# Swapping side chains on a minibinder for a nucleotidyltransferase

The starting design was a 70-residue helical minibinder set against a nucleotidyltransferase from Ignavibacteriota. All structures and binding effects described here were predicted by computer, not measured.

Target sequence, possibly one domain of the full protein: MAEIPDNVKNIIEKLISKLEINQIRIDKAILFGSYAEGKYDEWSDIDLALVSKDFSGSRFYDNLKVLDAALDIDSGISPMTYLPDDFTPDNLFVRDILRKGIQIR

Starting binder: SELERAVLRAAPQVRQAQKQLAFFEAELAAGNDGVGDDIRRMAEEVRVVRAYLAELERLLERERRRRGRR

A model of the two together, with the target as the first chain:
Amino acid sequence: MAEIPDNVKNIIEKLISKLEINQIRIDKAILFGSYAEGKYDEWSDIDLALVSKDFSGSRFYDNLKVLDAALDIDSGISPMTYLPDDFTPDNLFVRDILRKGIQIR
Amino acid sequence: SELERAVLRAAPQVRQAQKQLAFFEAELAAGNDGVGDDIRRMAEEVRVVRAYLAELERLLERERRRRGRR
Repeated sequence: MAEIPDNVKNIIEKLISKLEINQIRIDKAILFGSYAEGKYDEWSDIDLALVSKDFSGSRFYDNLKVLDAALDIDSGISPMTYLPDDFTPDNLFVRDILRKGIQIR
Repeated sequence: SELERAVLRAAPQVRQAQKQLAFFEAELAAGNDGVGDDIRRMAEEVRVVRAYLAELERLLERERRRRGRR
């Protein structure tokens, strides 16, 4: 149902598969930002919220682990990692993602 | 090079942190006074990721000068 480029959907699915091979099970993956809002161009980041109980809880470390997995997939992936307990509407940024995002997983 | 790849990986982190900071700053400007802790936290994250990227860029420049042979 999402109106996102097949290329972007493939990029996200490859990333999820690679993370799961590396023992990071993805509970939710939500595309947000310019791609979710239909306001993207060739330079737009792929803004991706990733929720996993297997993340450490250190955003810096967890984001770098995701970017390591993305190494040869696409340089435009811009992750935001969350533990499930942190991915709730109490956080206004998360609430905006939940309202406007396109759920991929 | 590996340093070039590391810079490419770090740059999206800076942009994402800046976007999140800007989001909370806009919430404050719109009257949501409860976002002060979020702003402080995201400002610190921006500083940390910028410092990481700056260090990678410094190392990359040093590598390029060494390989360039003047």

The binder's first helix did most of the touching. Its Arg5 and Arg9 formed salt bridges with the target's Asp72 and Asp68, beside a row of target leucines (Leu64, Leu67 and Leu71). Midway along, binder Arg15, Gln16 and Lys19 met a polar patch made of target Asp45, Asp47 and Ser78. Further on, binder Gln20, Phe23 and Phe24 gathered around target Phe93. From the second helix, Val49 and Tyr52 leaned on target Phe60, while Glu45 paired with target Arg59.

Each design below was made from, and compared with, the best one so far, called the baseline.

## 1. E27L

The E27L variant showed essentially unchanged predicted binding to the target. Glu27, on the binder's first helix, only grazed target Leu92, whereas leucine settled against it. Pairing leucines is chemically reasonable, but this contact may have been too peripheral to matter. The swap was not kept.

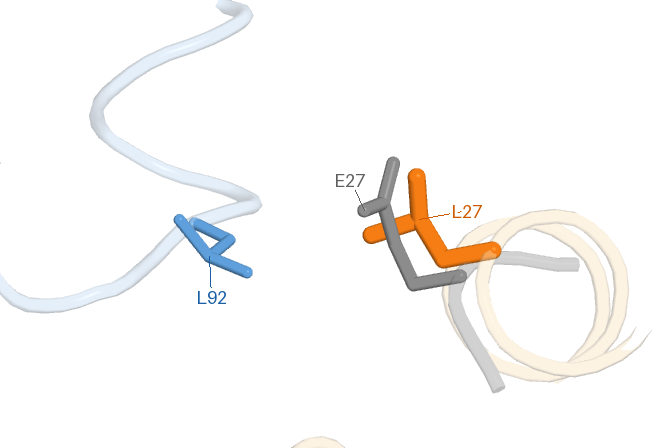
E27L beside target Leu92, with the old side chain in gray, the new one in orange and the target residue in blue. Only one of the repeated predictions is pictured each time, with dashes for its possible hydrogen bonds; a bond that most other predictions lack is treated as absent in the text.

## 2. R5H and Q20Y

With R5H and Q20Y in the binder, the complex was predicted to be less stable. Binder Arg5 had rested on target Leu71 and paired with Asp72, while the shorter, mostly uncharged histidine held no lasting contact. Binder Tyr20 touched target Met80 and Phe93, as glutamine had. Losing the arginine's contacts is a plausible cause, though neither swap was tried alone. Both were dropped.

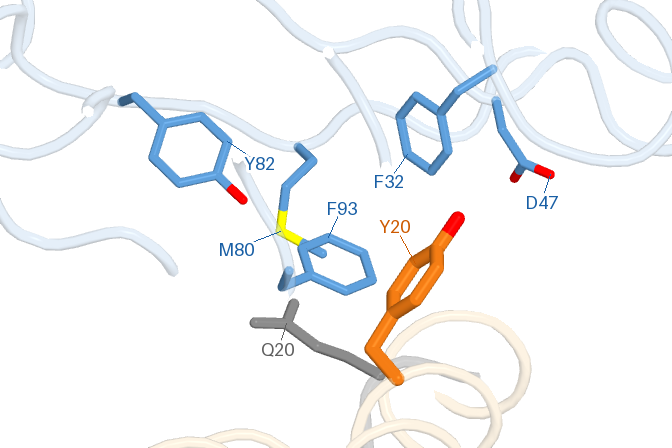
Q20Y among target Phe32, Asp47, Met80, Tyr82 and Phe93.

## 3. F24R

The calculations indicated that F24R disfavored complex formation. Binder Phe24 had lain against target Phe93, and arginine found no steady partner. A flexible, charged side chain was probably a poor substitute for a ring on this nonpolar surface. The baseline stayed as it was.

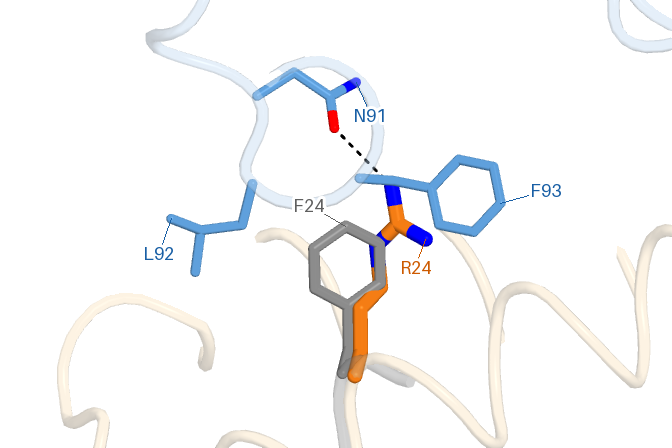
F24R near target Asn91, Leu92 and Phe93.

## 4. L60Y

The L60Y variant was predicted to bind about as well as the baseline. Position 60 lies on the binder's second helix, where neither leucine nor tyrosine kept in touch with the target, which likely explains the indifference. The swap was set aside.

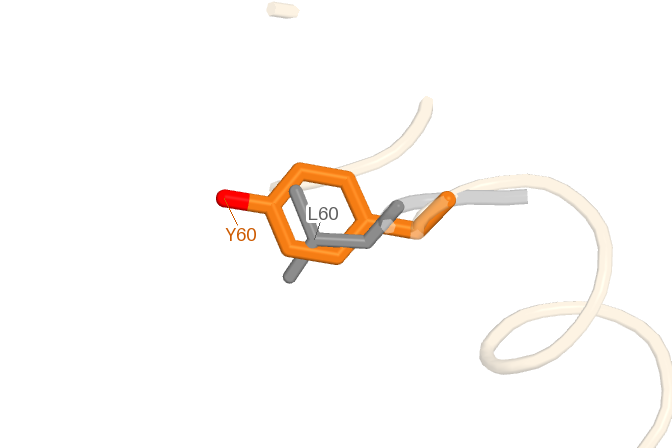
L60Y on the binder, with no target residue close enough to draw.

## 5. P12H

Once the binder acquired P12H, the modelled complex was more stable. Pro12, within the first helix, had only brushed target Ser75, Ile77 and Ser78. Histidine reached target Leu67 and hydrogen-bonded to the backbone of Ser75.

Its neighbors engaged more closely too. Binder Arg5 gained a hydrogen bond to the backbone of target Asp68, Arg9 met target Leu64, and Gln13 met target Phe60. Proline cannot donate a backbone hydrogen bond and tends to distort helices, so its removal may have helped alongside the new contacts. This design became the baseline.

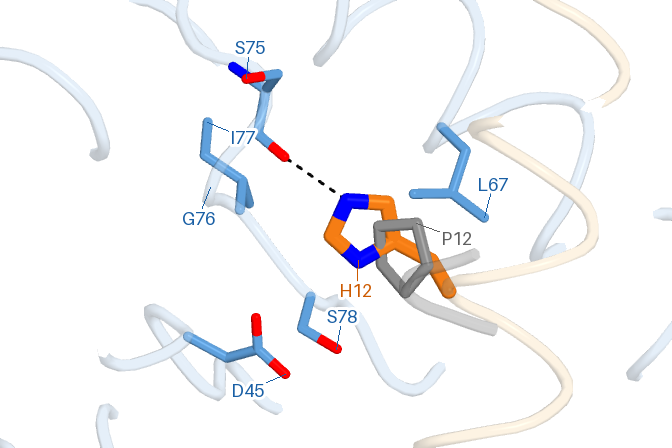
P12H with target Leu67, Ser75, Ile77 and Ser78 nearby.

## 6. F23Y

According to the calculations, F23Y made complex formation less favorable. Binder Phe23 sat against target Leu92, Phe93 and Asp96. Tyrosine preserved those contacts and added hydrogen bonds to Asp96 and the Leu92 backbone, so the contacts alone do not explain the result. One possibility is that the new bonds failed to repay the cost of stripping water from the hydroxyl. Phenylalanine stayed.

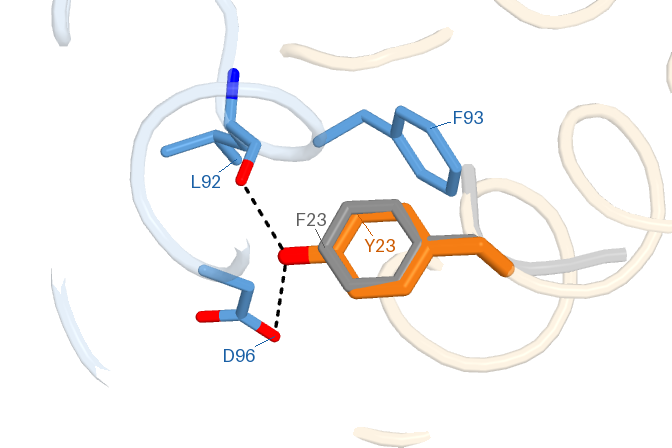
F23Y beside target Leu92, Phe93 and Asp96.

## 7. F24G

The F24G variant showed greatly reduced predicted binding. Without a side chain, binder position 24 lost its hold on target Phe93, and a new contact between binder Val35 and target Leu92 did not compensate. Glycine also tends to loosen helices, which could have compounded the loss of the ring. The swap was discarded.

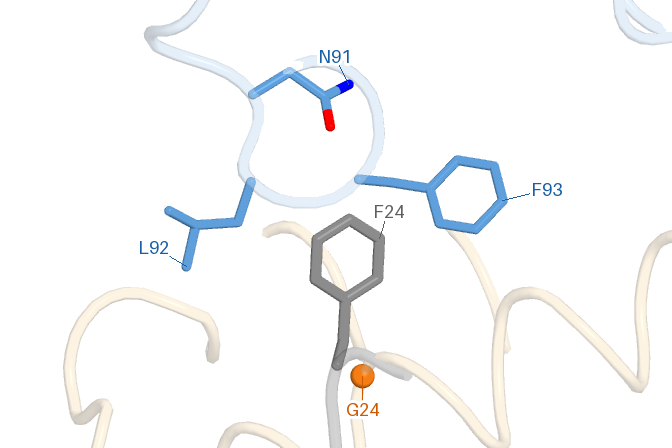
F24G near target Asn91, Leu92 and Phe93.

## 8. H12T

With H12T, the complex was expected to be more stable. Threonine gave up histidine's hydrogen bond to the backbone of target Ser75, but stayed against target Leu67 and also nestled against Ser78. That bond was evidently dispensable, and a compact side chain may simply fit this spot better. The design with Thr12 became the baseline.

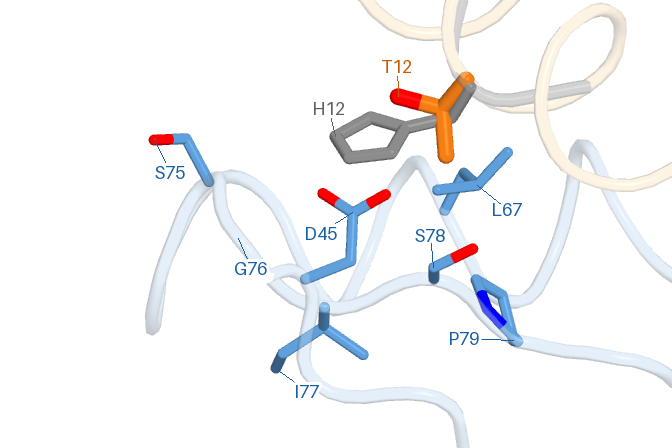
H12T among target Leu67, Ser75, Ser78 and Pro79.

## 9. R9K and Q16N

The calculations indicated that R9K and Q16N together favored complex formation. Binder Lys9 kept arginine's salt bridge to target Asp68 and its contacts with Leu67 and Leu71, though it no longer reached Leu64.

Binder Gln16 had hydrogen-bonded to target Asp47 and Ser78. Asparagine, one carbon shorter, bonded instead to the backbone of target Pro79 while remaining against Met80. A shorter amide may suit this strand of the target, but the gain cannot be assigned to either swap alone. Both were carried into the new baseline.

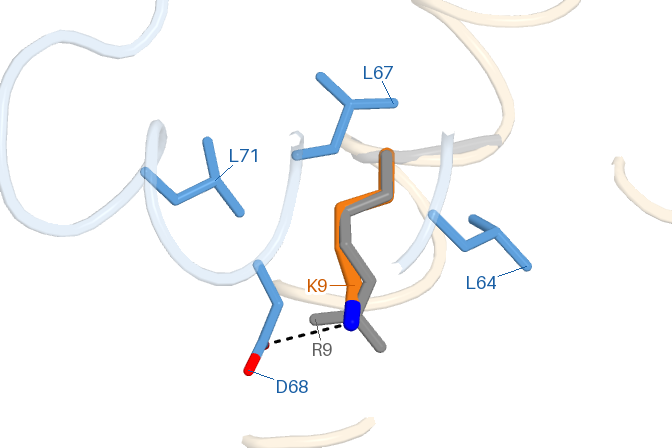
R9K facing target Leu64, Leu67, Asp68 and Leu71.

## 10. Q13L and Q20E

The variant carrying Q13L and Q20E showed little change in predicted binding. Binder Leu13 kept glutamine's contacts with target Phe60, Asn63 and Leu64 and added Leu67, but lost the hydrogen bond to the Phe60 backbone. Binder Glu20 stayed on target Phe93, let go of Met80 and formed a salt bridge with Arg59. Gains and losses may have cancelled, and neither swap was kept.

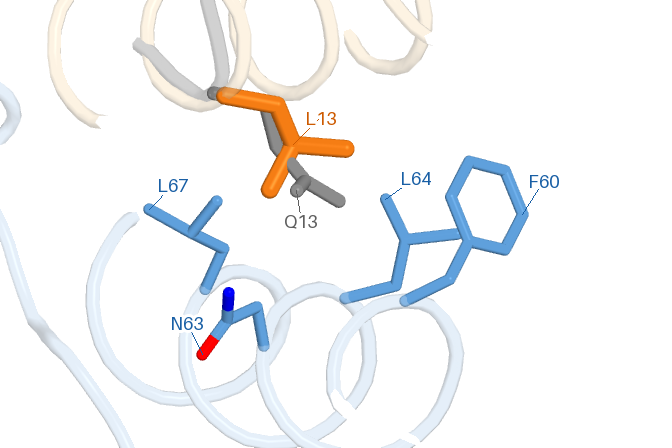
Q13L among target Phe60, Asn63, Leu64 and Leu67.

## 11. E27R

Giving the binder E27R left the modelled complex about as stable as before. Glutamate had skimmed target Leu92, and arginine merely skimmed target Asp96. Despite the opposite charges, no salt bridge formed, consistent with a position on the rim of the interface. Glu27 remained.

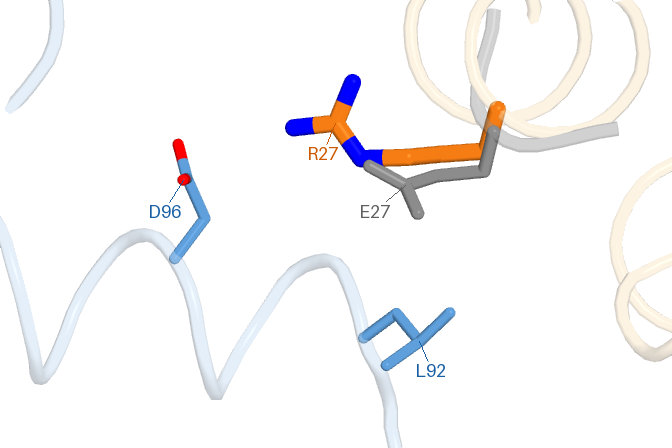
E27R near target Leu92 and Asp96.

## 12. K19L

In the calculations, K19L was roughly neutral toward complex formation. Binder Lys19 had formed salt bridges with target Asp45 and Asp47, whereas leucine made only glancing contact with target Met80 and Phe93. Binder Arg15, a helical turn away, settled against Asp45 and picked up a salt bridge to Asp47, perhaps covering for the missing charge. The baseline kept its lysine.

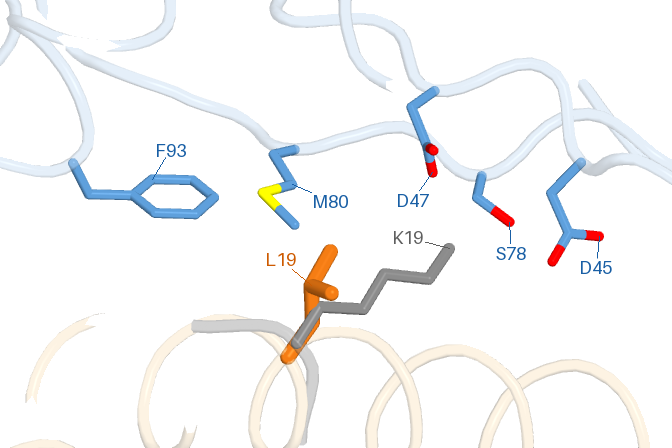
K19L with target Asp45, Asp47, Met80 and Phe93 nearby.

## 13. K9F and F24S

The variant with K9F and F24S showed much weaker predicted binding. Binder Phe9 touched target Leu64 and Leu67 but lost Leu71 and the salt bridge to Asp68. The small, polar Ser24 lost contact with target Phe93, and binder Gln13 lost its hydrogen bond to the target's Phe60 backbone. Earlier designs make the removal of Phe24 a likely contributor, although the two effects cannot be separated here. Both swaps were dropped.

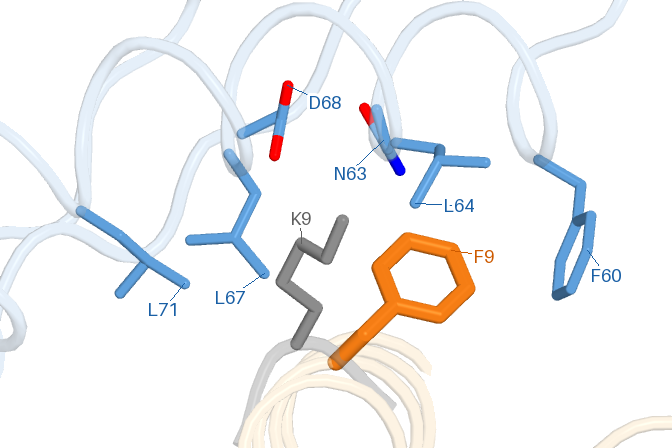
K9F facing target Leu64, Leu67, Asp68 and Leu71.

## 14. N16Y and E27T

With N16Y and E27T, the complex was predicted to be far less stable. Binder Tyr16 still touched target Met80 but lacked asparagine's hydrogen bond to the Pro79 backbone. Binder Thr27, like glutamate, hardly reached target Leu92. Since other swaps at position 27 had mattered little, suspicion falls on the bulky ring at 16, though it was not tested alone. The baseline was retained.

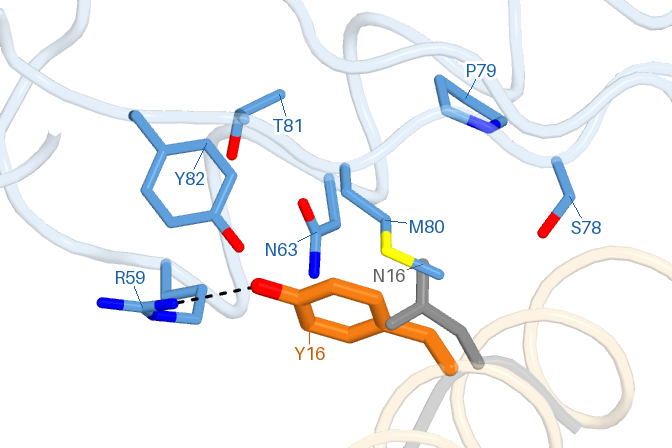
N16Y beside target Ser78, Pro79, Met80 and their neighbors.

## 15. F23L

The calculations suggested that F23L neither favored nor disfavored complex formation. The binder did sit differently, however: Phe23 had touched target Leu92, Phe93 and Asp96, while Leu23 lay against target Phe32 and Met80. The result therefore does not show that leucine can do the same job in the original arrangement. Phe23 was kept.

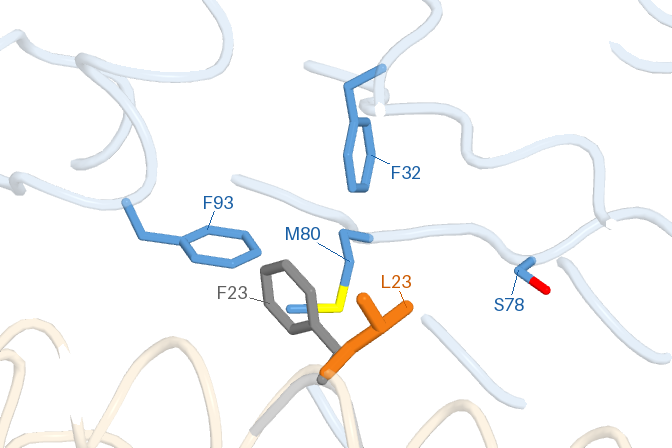
F23L near target Phe32, Ser78, Met80 and Phe93, with the old binder laid onto the new pose.

## 16. K9M

The K9M variant showed about the same predicted binding as the baseline. Methionine lost the salt bridge to target Asp68 but still lay along Leu67, Asp68 and Leu71, and it also reached Leu64. Extra nonpolar contact from a long, flexible side chain may have offset the lost charge. The swap was not adopted.

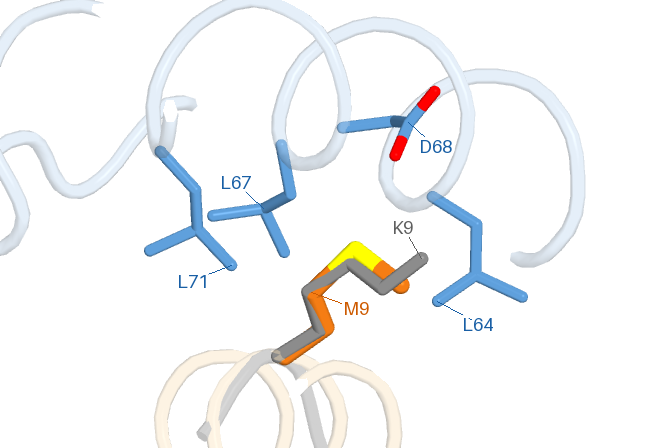
K9M facing target Leu64, Leu67, Asp68 and Leu71.

## The resulting binder

The best design overall was design 9: SELERAVLKAATQVRNAQKQLAFFEAELAAGNDGVGDDIRRMAEEVRVVRAYLAELERLLERERRRRGRR

It differed from the start by R9K, P12T and Q16N, all on the first helix. It was predicted to bind far better, and its interface was modelled with confidence. Beyond the swapped positions, binder Leu8 now touched target Leu71. The second helix still leaned on target Phe60, although its Glu45 no longer paired with target Arg59.

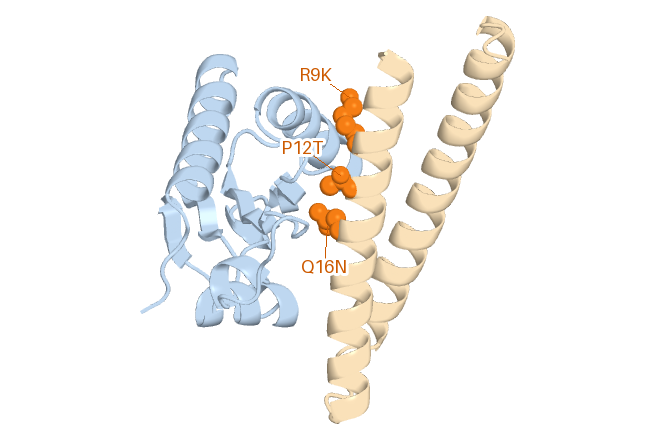
The whole final complex, with the target in pale blue, the binder in pale orange and the side chains that differ from the start as orange spheres.

## What this target wants from a binder

The predictions favor a helix running from the target's row of leucines, past Ser78 to Met80, and on to Phe93. At the Phe93 end, they favor phenylalanine at binder position 24, since every design that replaced it fared worse. Position 23 appears to prefer a nonpolar side chain, with phenylalanine preserving the pose.

In the middle, the predictions favor compact residues: threonine at binder position 12, against target Leu67 and Ser78, and asparagine at 16, bonded to the target's Pro79 backbone, though its benefit was seen only together with Lys9. Near the leucines, they favor a long, flexible side chain such as lysine or methionine at binder position 9, and probably arginine at 5 to reach target Asp68 and Asp72. Binder positions 19, 27 and 60 tolerated the swaps tried on their own.

The models argue against proline at binder position 12, tyrosine at 23, small or charged residues at 24, and probably a bulky ring at 16. On this surface, fit seemed a better guide to predicted binding than added hydrogen bonds.